User: The target is a phage head-tail adaptor: MRYDTPVFFQKIEAGAYDPDTGNYEADAVHEAQKWANVTDSGVETLHLLYGELRQGILTIRLQRPYTESFDRIRIGSRTYKVDFSRGGKTFVASEVQ

The starting nanobody, numbered sequentially along its chain, is: QVQLQESGGGLVQPGGSLRLSCAASGSTEDMVALGWYRQAPGKQREQVATIFHLGSTNYADSVKGRFTISRDNAKNTVYLQMNSLKPEDTAVYYCNAITLSDDGKLTSSWGQGTQVTVSS

Predicted starting complex, target first:
């Protein structure tokens, strides 16, 4: 098994109030990069889950558990929400549209 | 390693309601999703509704607003509440579980099916 795909665990933090400007700052996205094995679930599984090919579903596997809180996983330009997790090492995640 | 048993099918008049149940047993701790499919004679099997482990749901357009999928995690059971039934809903309804194997692949298990007939 090869862990050669960079994945980014995203934590979204609400923007802080800036007393100098009187405005709220934009939300910040913090990322932690990990190297993962990423497997596409295939057309058959997508059809079973959604009836149509509308979302990608991946299995994402790490060498060591990721135990920090996070909101989403980014891979390249695509973002995934977690549908299932096993011990912080294996995630089943579907693409966010 | 997951076994699925459907129940609750039957004969109902148009406009009636039925509630299907699917009890899962065996190695249920790795179930990613449970869902309902149906197959009418001479047609392909189609997805009806899916519920994921973390609670999100997905429905076929033809059943939205009429069917509701839900689960009881303590009983490892998923339900399909079918309201406002039409003759077009006549089919064998199958439960399906998607599980995560140790090698990271998603695999499926199927129940035996339960007949739903909507007829005047």
């Amino acid at each position: 098994m090869r862990y050669d795909t960079p994945v980014f665990f995203q934590k979204i933090e609400a923007g802080a109030y800036d007393p100098d400007t009187g405005n709220y700052e934009a939300d910040a996205v913090h990322e932690a990069q990990k190297w993962a094995n990423v497997t596409d679930s295939g057309v058959e599984t997508l059809h079973l889950l959604y009836g149509e090919l509308r979302q990608g579903i991946l299995t994402i596997r790490l060498q060591r558990p990721y135990t920090e809180s996070f909101d989403r996983i980014r891979i390249g330009s695509r973002t995934y929400k977690v549908d299932f997790s096993r011990g912080g090492k294996t995630f089943v995640a579907s693409e966010v549209q | 390693q997951v076994q699925l048993q459907e129940s609750g099918g039957g004969l109902v008049q148009p406009g009636g309601s039925l509630r299907l149940s699917c009890a899962a047993s065996g190695s249920t701790e790795d179930m990613v999703a449970l869902g309902w499919y149906r197959q009418a004679p001479g047609k392909q099997r189609e997805q009806v509704a899916t519920i994921f482990h973390l609670g999100s749901t997905n429905y076929a357009d033809s059943v939205k607003g009429r069917f509701t999928i839900s689960r009881d995690n303590a009983k490892n059971t998923v339900y399909l509440q079918m309201n406002s039934l039409k003759p077009e809903d006549t089919a064998v309804y199958y439960c399906n579980a998607i599980t995560l194997s140790d090698d990271g692949k998603l695999t499926s298990s199927w129940g035996q099916g339960t007949q739903v007939t909507v007829s005047s």

Model: Every structure and binding outcome here comes from computation rather than experiment.

User: The first round makes D30S and S108A in the binder. Asp30 forms a salt bridge with target Arg86, and Ser108 grazes target Leu48. Does binding go down?

Model: No, predicted binding stays level, so the starting design remains the current lead. Ser30 hydrogen-bonds to Arg86, perhaps making up for the salt bridge, and Ala108 still grazes Leu48.

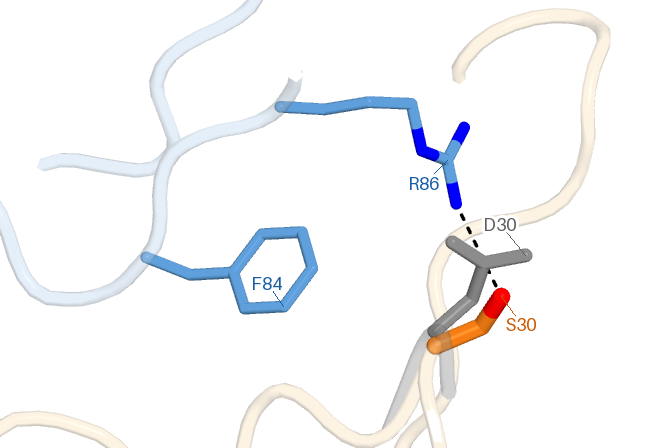
D30S is shown with the old side chain gray, the new one orange, and target Phe84 and Arg86 blue. These views use one predicted model apiece and draw its polar contacts as dashes; the text goes by what most predictions agree on, which may be fewer bonds.

User: Asn58 rests on target Tyr50, while Leu100 contacts target Phe84, Arg86, Thr90 and Val92. After N58D and L100K, is binding more or less avid?

Model: Far less avid, the prediction suggests. No reliable pose emerges, but burying a charged lysine against Phe84 and Val92 is plausibly costly.

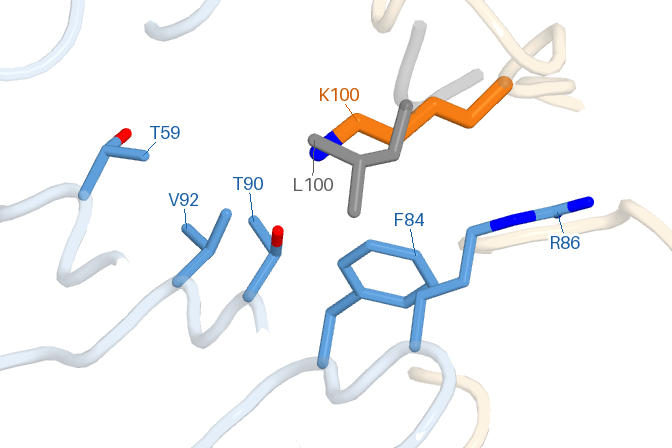
L100K is shown with target Phe84, Arg86 and Val92.

User: Is binding worse or better when N58D comes with D102E? The Asp102 backbone hydrogen-bonds to target Arg61.

Model: Most likely neither, as modelled, so the current lead stays. Glu102 keeps that bond, and Asp58 retains target Tyr50 while adding a salt bridge to target Arg54. This points to Lys100 as the previous round's problem.

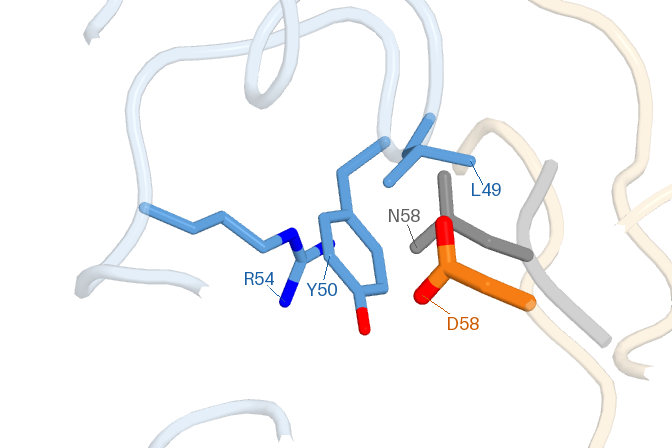
N58D is shown with target Leu49, Tyr50 and Arg54.

User: Do L100F and D102N, at those positions facing target Phe84 and Arg61, make the binder stick better?

Model: No, predicted binding is worse. There is no dependable pose to explain it, though phenylalanine may be too bulky here.

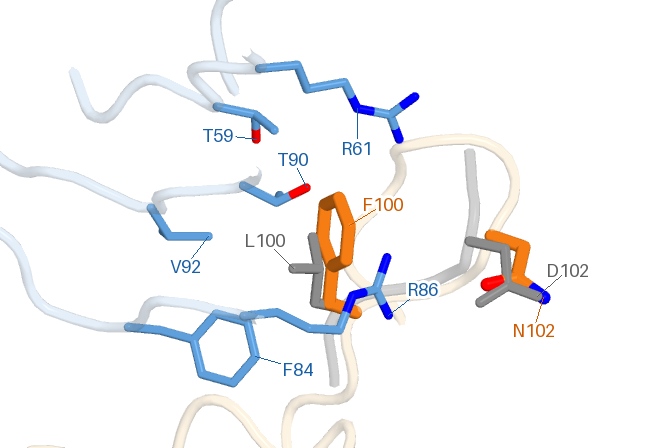
L100F and D102N are shown with target Arg61, Phe84 and Val92.

User: Ser56 only brushes target Lys81 and Asp83, and Leu100 sits against the patch around target Phe84. True or false: S56R with L100V strengthens binding.

Model: True, predicted binding improves, and this becomes the current lead. Arg56 forms a salt bridge with target Asp83, lies against target Tyr50, and hydrogen-bonds to both Tyr50 and target Ser94. Val100 keeps target Phe84 and Val92, while binder Leu54 gains a backbone bond to Asp83. Arginine's reach and charge probably help, though neither substitution is tested alone.

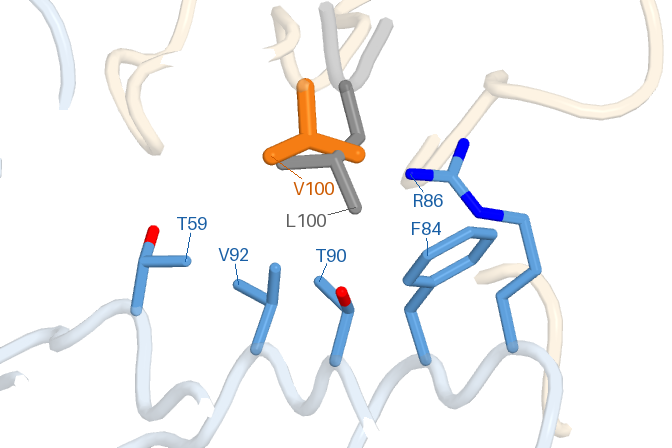
L100V is shown with target Phe84, Arg86 and Val92.

User: Val32 touches target Phe84 and Val92, and Leu54 lies along target Val82, Asp83 and Phe84. Which way does affinity move with V32S and L54K?

Model: Sharply downward in the prediction, with no trustworthy pose. Both substitutions put polar groups on a largely hydrophobic surface, which may explain the drop.

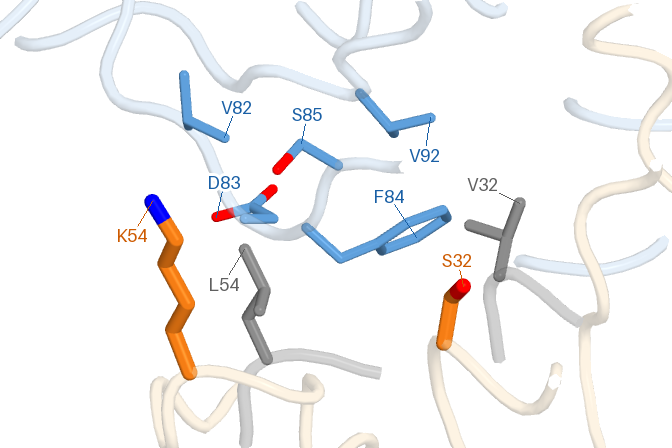
L54K and V32S are shown with target Val82, Phe84 and Val92.

User: Val100 contacts target Phe84 and Val92, and the Asp103 backbone bonds to target Arg61. Does binding fall after V100F and D103M?

Model: Yes, computed binding falls steeply. Phe100 reaches target Thr59, Arg86 and Thr90 but leaves Val92. Met103 hardly meets Arg61, and binder Gly104 loses its backbone bond to Thr59. The larger ring may displace this CDR3 loop.

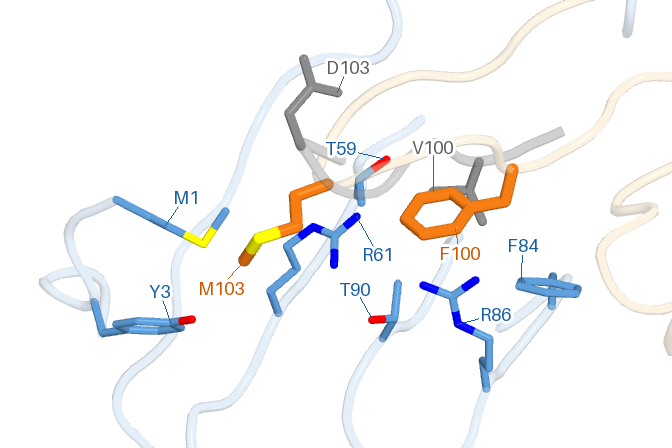
V100F and D103M are shown with target Thr59, Arg61 and Phe84.

User: His53 rests on target Phe84, and Arg56 engages target Tyr50, Asp83 and Ser94. Is binding tighter or looser after H53D and R56Y?

Model: Looser, by prediction. Asp53 keeps Phe84, but Tyr56 contacts only target Lys81, and binder Leu54 loses its backbone bond. Giving up arginine's salt bridge and hydrogen bonds is a likely cause.

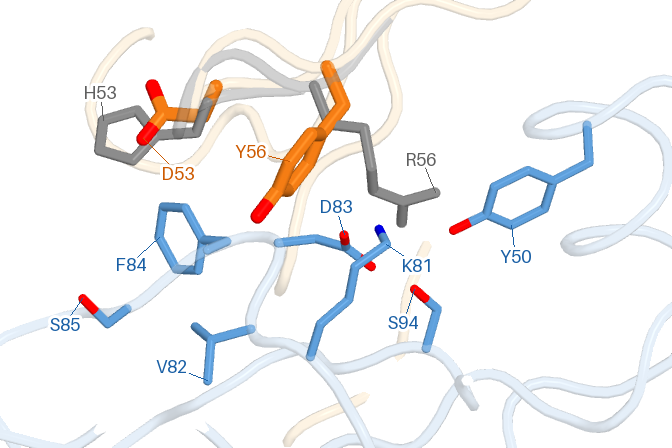
R56Y and H53D are shown with target Lys81, Asp83 and Phe84.

User: Asp30 pairs with target Arg86, and Phe52 touches target Leu49, Tyr50 and Asp83. Is binding worse or better with D30Y and F52L?

Model: Worse, according to the model. Tyr30 leans on Arg86 without a salt bridge, and the smaller Leu52 misses Leu49. Either change could contribute.

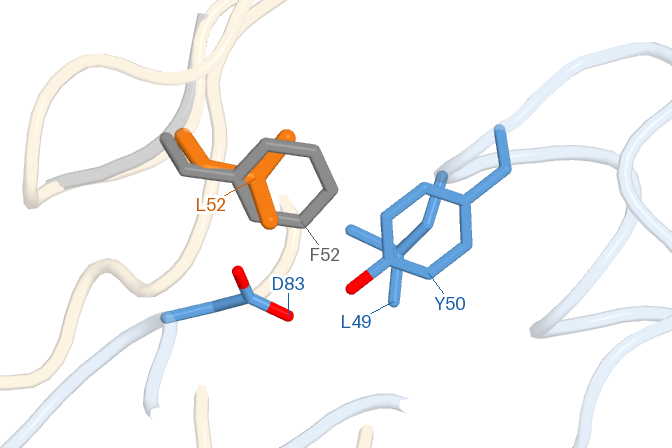
F52L is shown with target Leu49, Tyr50 and Asp83.

User: Val32 sits on target Phe84 and Val92, and the Asp102 backbone holds target Arg61. Do V32R and D102Y improve the grip?

Model: No, predicted binding is much worse, and no convincing pose appears. A long, charged arginine probably fits poorly in valine's hydrophobic spot.

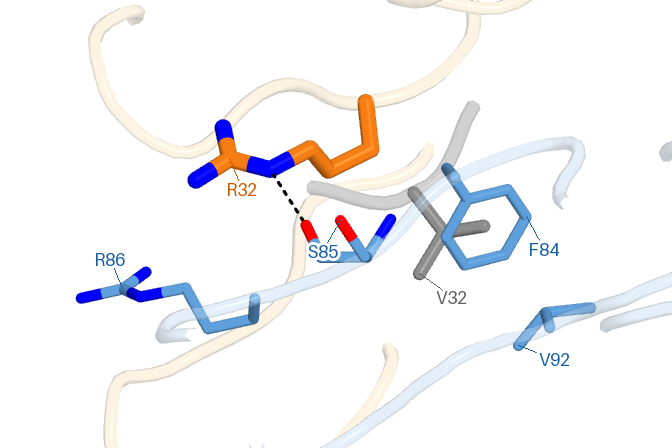
V32R is shown with target Phe84, Arg86 and Val92.

User: His53 contacts target Phe84, and in the current lead Asn58 hydrogen-bonds to the backbone of target Tyr50. True or false: H53Q with N58L strengthens binding.

Model: True, modelled binding improves, and both substitutions join the current lead. Gln53 keeps Phe84 and adds a hydrogen bond to the backbone of target Ser85. Leu58 merely skims target Leu49, and binder Phe52 loses Tyr50. The glutamine's new bond is a plausible reason, but its effect is not isolated.

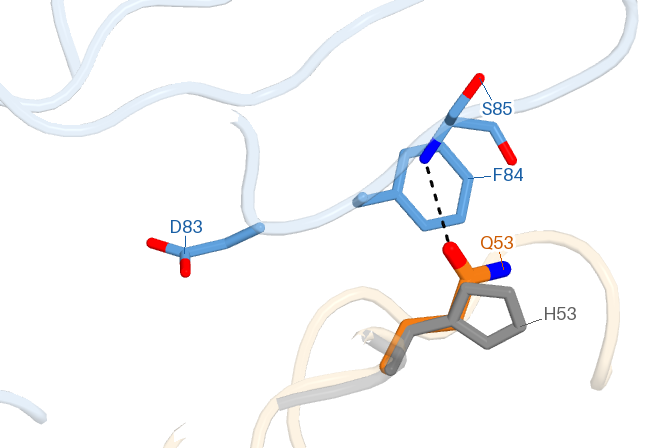
H53Q is shown with target Asp83, Phe84 and Ser85.

User: Val32 meets target Phe84 and Val92, and Phe52 now meets target Leu49 and Asp83. Where does affinity go with V32L and F52Y?

Model: Downward, as computed. Leu32 adds Asp83, Tyr52 loses Leu49, and the pose shifts, taking binder Tyr37 and Ile98 off target Leu48. The added bulk may unseat the binder, despite new backbone bonds to target Arg86.

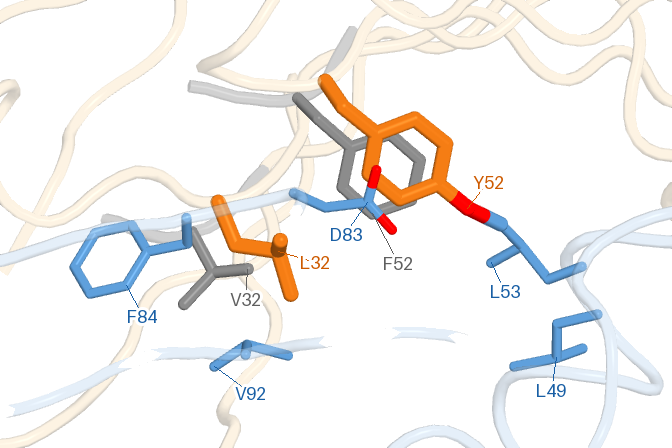
V32L and F52Y are shown with target Leu49, Asp83 and Phe84.

User: Leu58 skims target Leu49, while Leu106 nestles against target Ser41, Thr45 and Val92. Does binding drop after L58E and L106P?

Model: Yes, the predicted drop is large. Glu58 makes only glancing contacts, and Pro106 keeps just Thr45. Binder Val100 loses Val92, and binder Arg56 loses target Ser94 and sits near the like-charged target Arg54. Proline's short, rigid ring may distort CDR3.

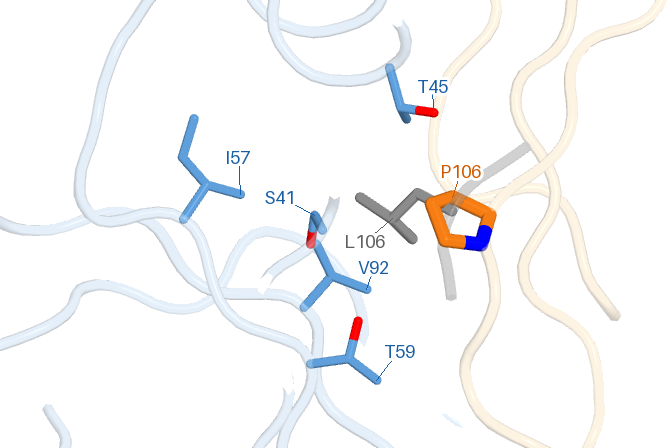
L106P is shown with target Ser41, Thr45 and Val92.

User: Asp30 pairs with target Arg86, and Ile98 touches target Leu48. After D30Q and I98Y, is binding more or less avid?

Model: Apparently neither; predicted binding looks unchanged, and the current lead stands. Gln30 gives up the salt bridge, Tyr98 contacts target Thr45 and Leu49, and binder Tyr37 and Trp110 leave Leu48. New hydrogen bonds to the target backbone at Asp40 and Leu49 may offset the losses.

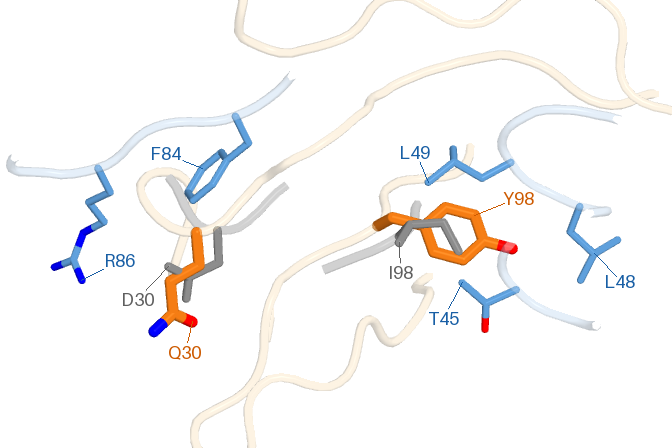
I98Y and D30Q are shown with target Thr45, Leu49 and Arg86.

User: Asn96 and Ile98 both lie against target Leu48. Is binding worse or better with N96Q and I98T?

Model: Most likely neither, by prediction, so these are not kept. Gln96 makes only faint contact, and Thr98 moves to target Leu49. This area seems to tolerate varied side chains.

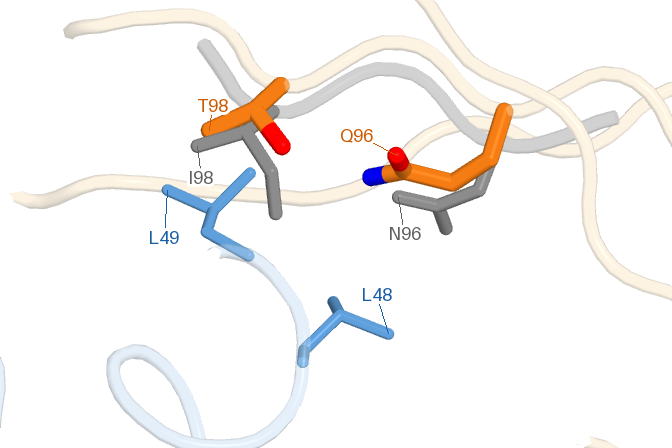
I98T and N96Q are shown with target Leu48 and Leu49.

User: Val32 contacts target Phe84 and Val92, and Arg56 bonds to target Asp83 and Ser94. Do V32F and R56Y make the binder stick better?

Model: No, computed binding is far worse. Phe32 adds Asp83, but Tyr56 only brushes target Lys81, and binder Phe52 loses its contact and Leu54 its backbone bond with Asp83. Crowding at position 32 probably compounds the loss of arginine.

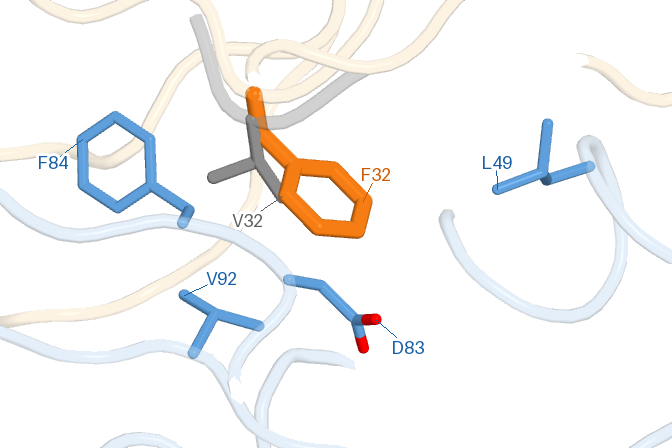
V32F is shown with target Asp83, Phe84 and Val92.

User: Met31 grazes target Phe84, and Val100 rests on target Phe84 and Val92. True or false: M31L with V100W strengthens binding.

Model: False; predicted binding gets much weaker. Leu31 remains peripheral, and Trp100 adds target Thr59 and Thr90. However, binder Val32 loses Val92, and binder Asp102 and Asp103 lose their backbone bonds to target Arg61. A large ring again seems to push CDR3 out of place.

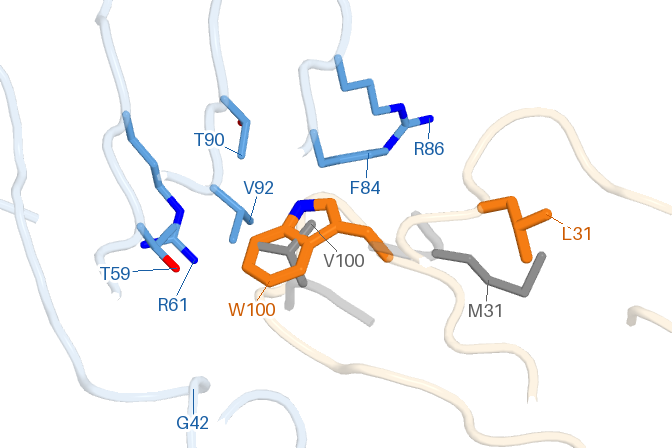
V100W and M31L are shown with target Arg61, Phe84 and Val92.

User: Which design is best overall?

Model: The one carrying H53Q, S56R, N58L and L100V. It is predicted to bind far better than the start, with moderate confidence in its modelled interface: QVQLQESGGGLVQPGGSLRLSCAASGSTEDMVALGWYRQAPGKQREQVATIFQLGRTLYADSVKGRFTISRDNAKNTVYLQMNSLKPEDTAVYYCNAITVSDDGKLTSSWGQGTQVTVSS

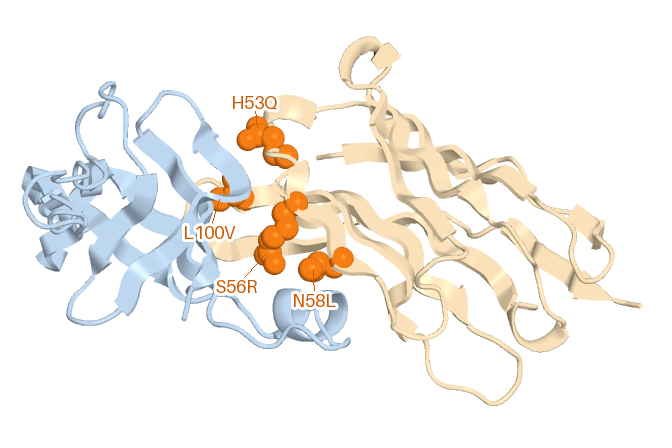
The final complex shows the target in pale blue and the binder in pale orange, with the substituted side chains as orange spheres.

User: What does this target want from a binder?

Model: The predictions favor compact hydrophobic side chains on target Phe84 and Val92: valines at binder positions 32 and 100, flanked by Leu54 and Leu106. In CDR2, they favor Arg56 reaching target Asp83 and Ser94, Gln53 bonding to the backbone of target Ser85, and Phe52 against target Leu49. The binder backbone at 102 to 104 holds target Arg61 and Thr59, while binder Tyr37 and Trp110 cover target Leu48. Binder positions 30, 58, 96 and 98 appear more forgiving.

The predictions disfavor charged or aromatic residues at binder positions 32 and 100, serine or leucine at 32, lysine at 54, tyrosine at 56 and proline at 106. Because every round pairs two substitutions, each preference remains an inference.